# Fitting a minibinder to a YokE-like PH domain

How does a small helical protein grip a surface where greasy side chains lie among charges and backbone groups that need hydrogen-bond partners? That is the problem posed by this site on a YokE-like PH domain-containing protein from Pseudomonadota. All structures and binding effects here are computed, not measured, and may be mistaken.

Target sequence: MFDFKNASKEELEREYKRIAKECGDDTFFTKKELNHLPSALMEMEQVIAFSSGLMDNNTWLIVLTDRRILFLDKGMFFGLKQTAIPINKVNAVSGKTGMILGAIEISDGHATRKIKNVPKATVLHFVNKVQETIPPFHSEVQHLM

Starting binder, 78 residues: SPKEQITELLKENIDNPEMFAHVAKHVLKEGHLEIIIAFMKADKENGEKAAKILKELLKKVEDPLIKKDIEMALKATS

Here is the predicted structure of the unmutated complex.
Amino acid sequence: MFDFKNASKEELEREYKRIAKECGDDTFFTKKELNHLPSALMEMEQVIAFSSGLMDNNTWLIVLTDRRILFLDKGMFFGLKQTAIPINKVNAVSGKTGMILGAIEISDGHATRKIKNVPKATVLHFVNKVQETIPPFHSEVQHLM
Amino acid sequence: SPKEQITELLKENIDNPEMFAHVAKHVLKEGHLEIIIAFMKADKENGEKAAKILKELLKKVEDPLIKKDIEMALKATS
């Protein structure tokens, strides 16, 4: 377990590189964006996976944590906007790979967010990590299994 | 077709320099330098925009194979 919120810049850079390597691509994020990310996290919240892409004509950093999927807008003039989907509100996640880039769709039961131009190497990994992080339907499903 | 799909992806992003650089880097990673050169030659305005973006990308890229491809694209279209 890594203390993202209180880690030094050097510790953060090492941890972000480790996560990016697991995702199969170089991070699309600037140092400024990555250094901002801890301020958006809850205490001891764990970053699990990154991705990025185009959504609603803006470029977004997409972060899977142990608690939520966090969207950070890379808008240059107004700083980072952020929104989140609590992980227990995620209904579905899917991915599609093209020749060069892919797409991810995330549904929370009210809307489907469609992210385009996602680095091809990150699509399947990100989708699988989201599926692994969604809380299982423990009490009822486990009794039936 | 591969050429048509990649060309459309480049066209869709030419007016977003950050996203175009991102797309171009991945197009080069997949071995499609010829498609980038053809895209830059097909339209003067797009070629000039792409060249400007690729010159900036060249400063940031660390992979020597990608650097060489960018240099070749800029030389072929100068």

The binder's first two helices cover the target's hydrophobic M99–I100–L101 loop, and the second also reaches the strands bearing target L54 and N117. Each variant is built on the best design so far, the incumbent, and compared with it.

## Helix 2 along the target

What happens if binder H26 becomes glutamine? H26Q leaves predicted binding about the same. Histidine rests on target L101 and P119, whereas glutamine keeps only L101. New contacts between helix 1 and the target loop may compensate.

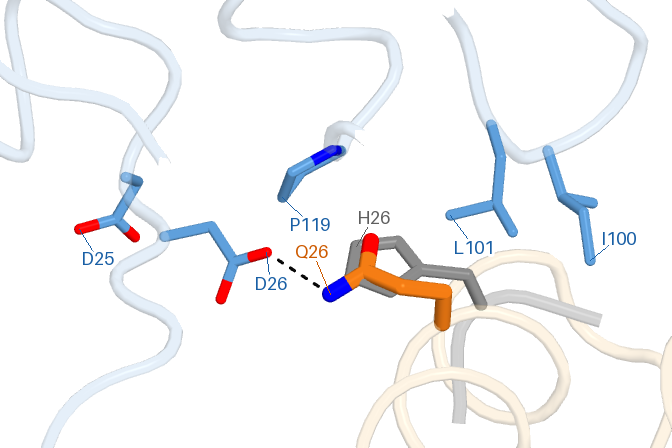
H26Q near target D25, L101 and P119, with the old side chain gray, the new one orange and target residues blue. Only one of the repeated predictions is pictured each time, with dashes for its possible hydrogen bonds; the text goes by what most predictions agree on, which may be fewer bonds.

And with a large aromatic at position 18? E18W also comes out level in the prediction. Glutamate's salt bridge to target K74 and its contact with F28 give way to tryptophan lying against target K74 and T59, apparently an even trade.

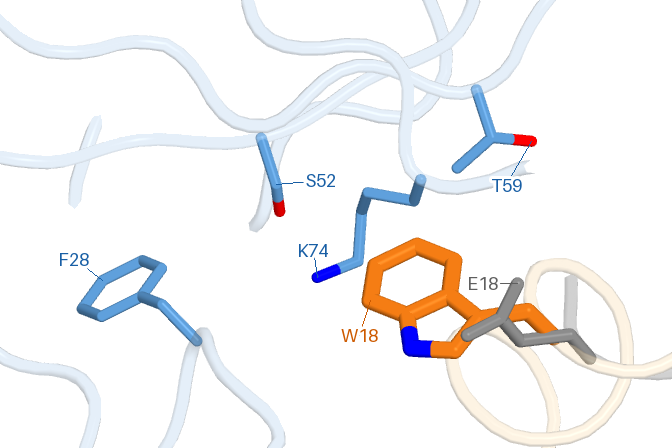
E18W with target F28, T59 and K74.

How does a polar residue fare at position 27? V27N is predicted to impair binding severely. Valine touches target I100, while the variant cannot be placed reliably on the target. An amide probably suits these greasy surroundings poorly, and asparagine may also weaken the helix.

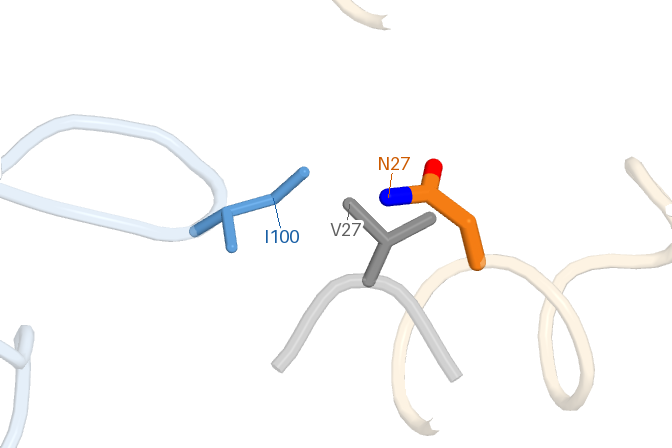
V27N beside target I100.

What does glutamine do at position 22? H22Q comes out ahead in the prediction and becomes the incumbent. Like histidine, it touches target P119 and hydrogen-bonds to the N117 backbone, but it exchanges contact with target F28 for a hydrogen bond to S52. A flexible amide that both donates and accepts seems well suited to linking these strands. Binder K25 also gains a salt bridge to target D25.

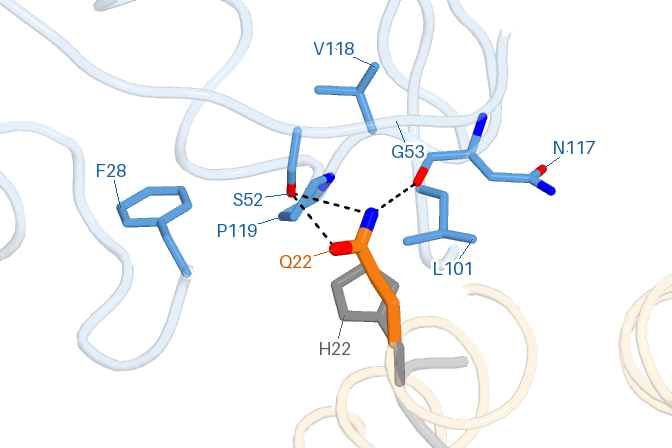
H22Q with target F28, S52, N117 and P119.

## The flanks of the interface

What if a charge is reversed in a binder loop? With E62K, the design falls behind in the prediction. Glutamate pairs with target K17, whereas lysine finds no lasting partner and would be expected to repel it. Binder Q22 also loses its hydrogen bonds to the target, so the cost may extend beyond the loop.

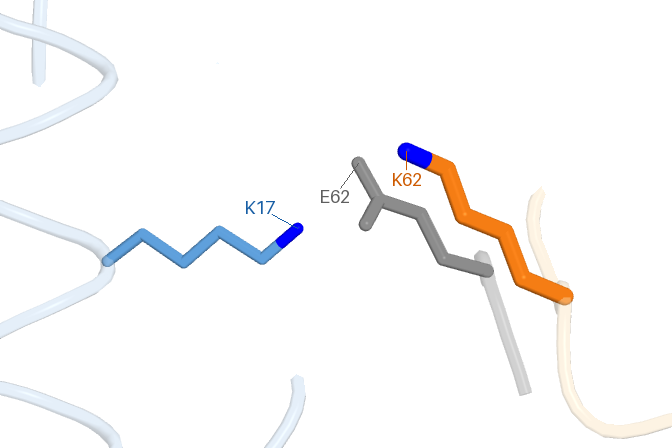
E62K near target K17.

Does a greasier residue on helix 1 change anything? Q5M makes no appreciable difference to predicted binding. Either side chain lies against target M99, and binder I6 loses its contact there, so the substitution may merely redistribute the packing.

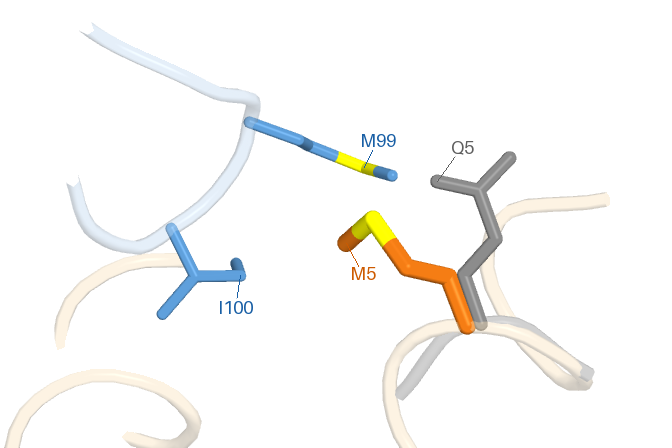
Q5M with target M99 and I100.

## Against the target's strands

How does leucine compare with glutamine at position 22? Q22L is predicted to impair binding. Leucine touches target F28 and P119 but cannot make glutamine's hydrogen bonds to S52 and the N117 backbone. Hydrophobic contact seems an inadequate replacement for them.

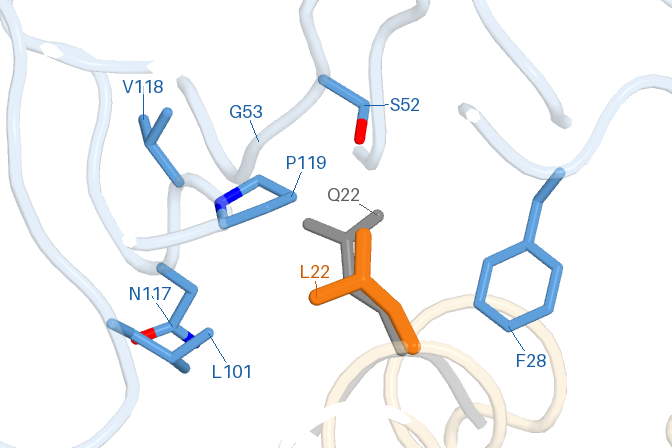
Q22L with target F28, S52, N117 and P119.

What about a ring at position 19? M19Y comes out far behind in the prediction. Methionine nestles against target G53, L54, T59 and N117, but tyrosine meets target F28 and T30 instead, and the whole binder shifts. The likely cause is that a rigid ring cannot occupy the space that a slender, flexible chain fills.

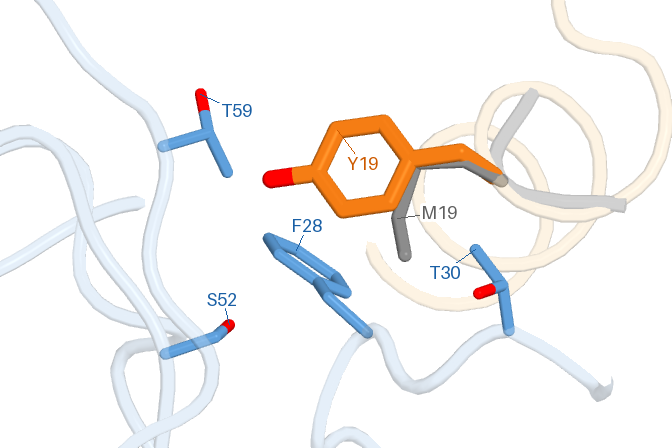
M19Y with target F28, T30 and T59, the old binder laid onto the new pose.

## Around the hydrophobic loop

What does lysine bring to position 9? The prediction puts L9K behind the incumbent. Lysine keeps leucine's contact with target L101 and adds a hydrogen bond to N117, yet the salt bridges from binder K25 to target D25 and binder E30 to target K120 disappear. The new bond may not repay those losses and the cost of a charge beside a greasy loop.

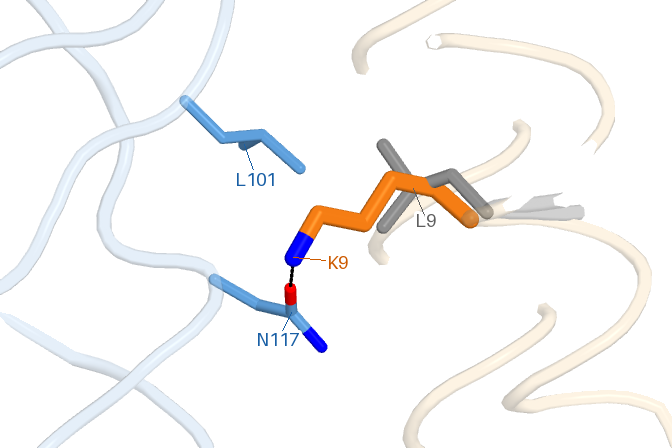
L9K with target L101 and N117.

How does a branched hydrocarbon do at position 26? H26I is predicted to impair binding. In the incumbent, histidine hydrogen-bonds to target D25 and touches L101 and P119. Isoleucine keeps only P119 of these and adds target F28 and I100, while binder Q22 loses its hold on target P119 and the N117 backbone. Isoleucine may therefore unsettle its neighbour one turn away.

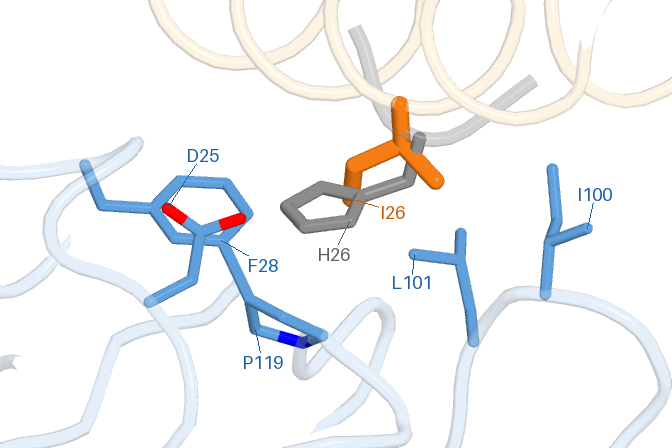
H26I with target D25, F28, I100, L101 and P119.

And glutamine at position 26, now with Q22 present? This time H26Q is predicted to improve binding, and it is carried forward. Glutamine gives up the hydrogen bond to target D25 but retains both L101 and P119, the latter of which it lost earlier. The contacts do not fully explain the gain, but a substitution's value evidently can depend on its neighbours.

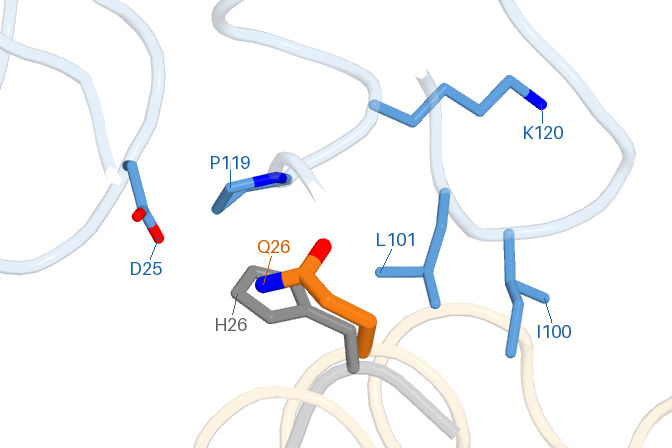
H26Q with target D25, L101 and P119.

## The centre and the rim

Does a ring without a hydroxyl behave differently at position 19? M19F is predicted to impair binding severely. No dependable pose emerges to replace methionine's fit against target G53, L54, T59 and N117. Together with tyrosine, this points to the ring's bulk and rigidity as the obstacle.

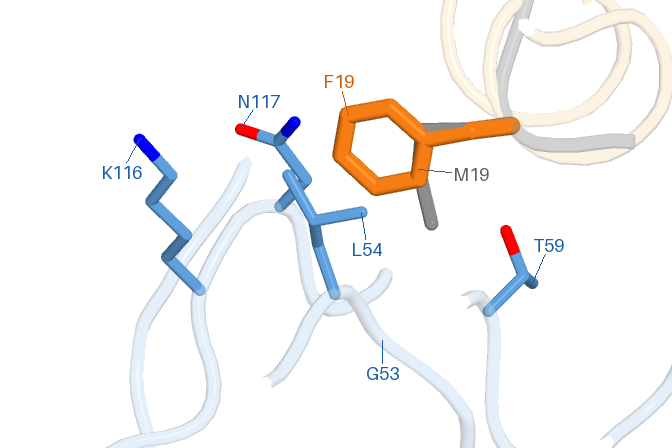
M19F with target G53, L54, T59 and N117, the variant laid onto the earlier design's pose.

What follows from removing a charge on helix 4? K60Q leaves the prediction essentially unchanged. Both side chains only graze target T30, so little seems to be at stake.

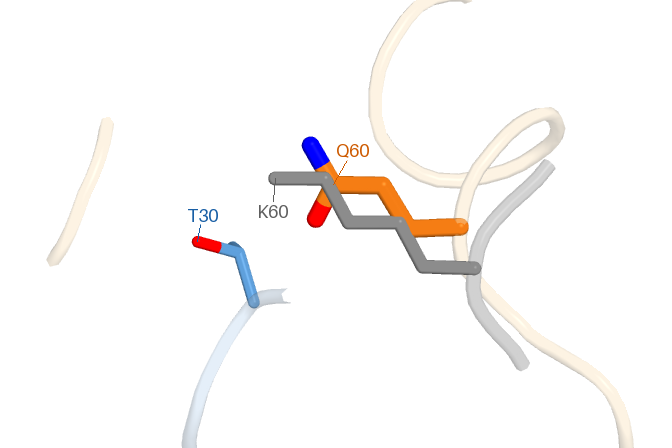
K60Q near target T30.

What if the amide at position 22 becomes an acid? Q22E falls far behind in the prediction and yields no trustworthy pose. Glutamine hydrogen-bonds to the side chain of target S52 and the backbones of S52 and N117. Glutamate has nearly the same shape but cannot donate to backbone carbonyls, and it would probably bury an unpaired charge.

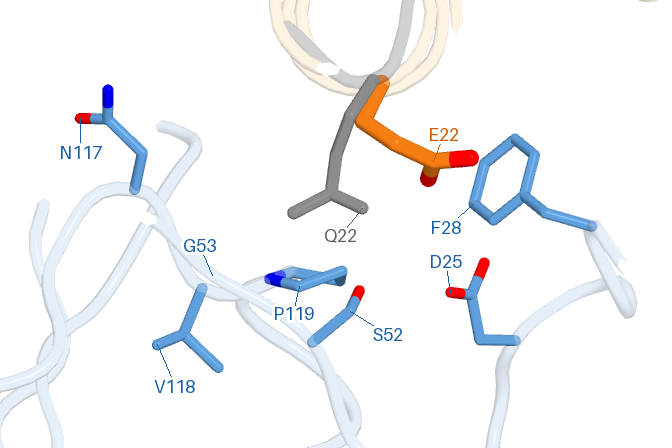
Q22E with target D25, S52, N117 and P119, the variant laid onto the earlier design's pose.

How does histidine compare with lysine at position 29? K29H comes out behind in the prediction. The salt bridge to target D25 vanishes with nothing in its place, and binder Q22 loses its bond to the target's S52 backbone. Histidine is presumably too short and too seldom charged to serve this acidic loop.

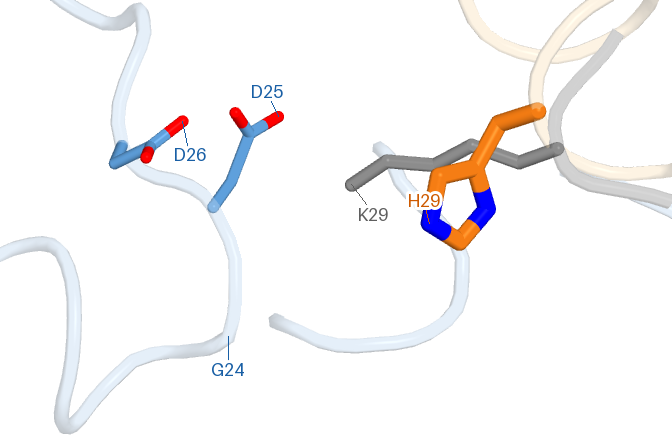
K29H near target G24, D25 and D26.

## Helices facing the target's loops

What does tyrosine do at position 6? I6Y is predicted to impair binding greatly. Isoleucine only brushes target M99 and I100, yet the variant has no reliable placement. Such light contacts do not explain the loss; tyrosine may crowd the loop or disturb the binder's own helix packing.

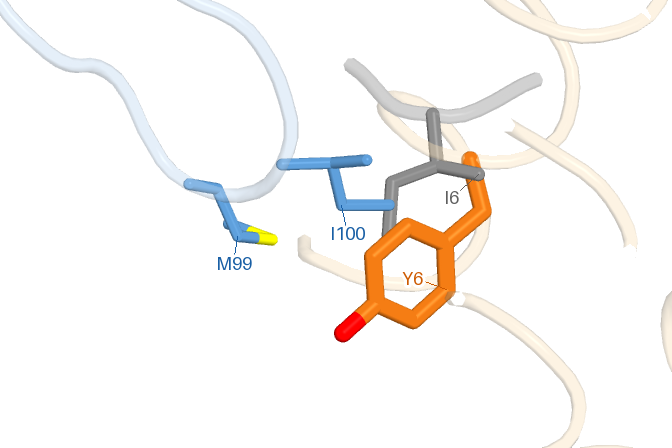
I6Y with target M99 and I100.

What comes of an acid at position 26 together with a smaller residue in helix 3? Q26E/I36V comes out ahead in the prediction and becomes the incumbent. Glutamate keeps glutamine's contacts with target L101 and P119 and adds a hydrogen bond to the K120 backbone, despite lying near the like-charged target D25. Position 36 has no persistent target contact before or after. The new bond is a plausible contributor, but neither substitution is tested alone, so the credit belongs to the pair.

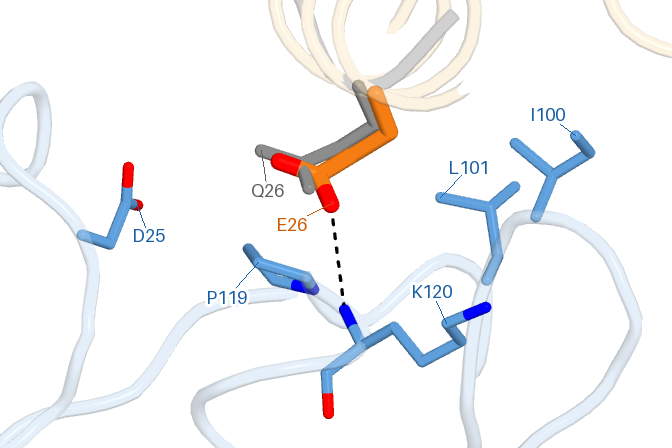
Q26E with target D25, L101, P119 and K120.

## What this target wants

The best design carries H22Q/H26E/I36V relative to the start and comes out far ahead of it in the prediction, with a confidently modelled interface.

Its sequence: SPKEQITELLKENIDNPEMFAQVAKEVLKEGHLEIVIAFMKADKENGEKAAKILKELLKKVEDPLIKKDIEMALKATS

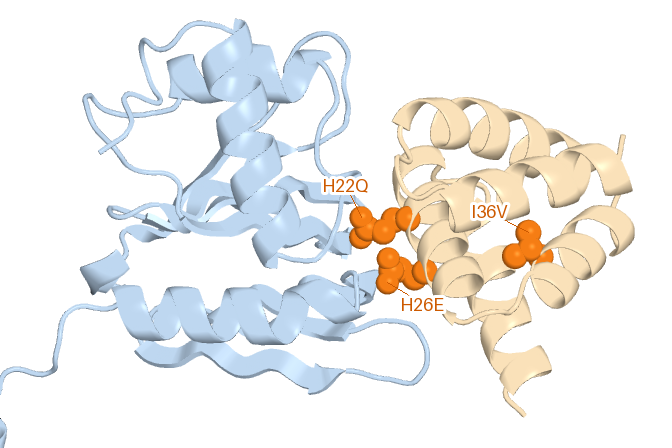
The whole final complex, with the target pale blue, the binder pale orange and side chains that differ from the start as orange spheres.

The predictions favor an interface centred on binder helix 2. Position 19 wants a slender, flexible methionine against target G53, L54, T59 and N117, and position 22 a neutral amide linking target S52 and N117. Position 26 does best with a long polar side chain lying across target L101 and P119: glutamine once Q22 is present, or glutamate in combination with V36.

Around this centre, they favor aliphatic residues at binder positions 6, 9 and 27, near the target's hydrophobic loop, and complementary charges: binder K29 for target D25 and binder E62 for target K17. Binder positions 5, 18 and 60 tolerate the substitutions tried.

The predictions argue against aromatic rings at 6 and 19, leucine or an acid at 22, isoleucine at 26, lysine at 9 or 62, asparagine at 27 and histidine at 29.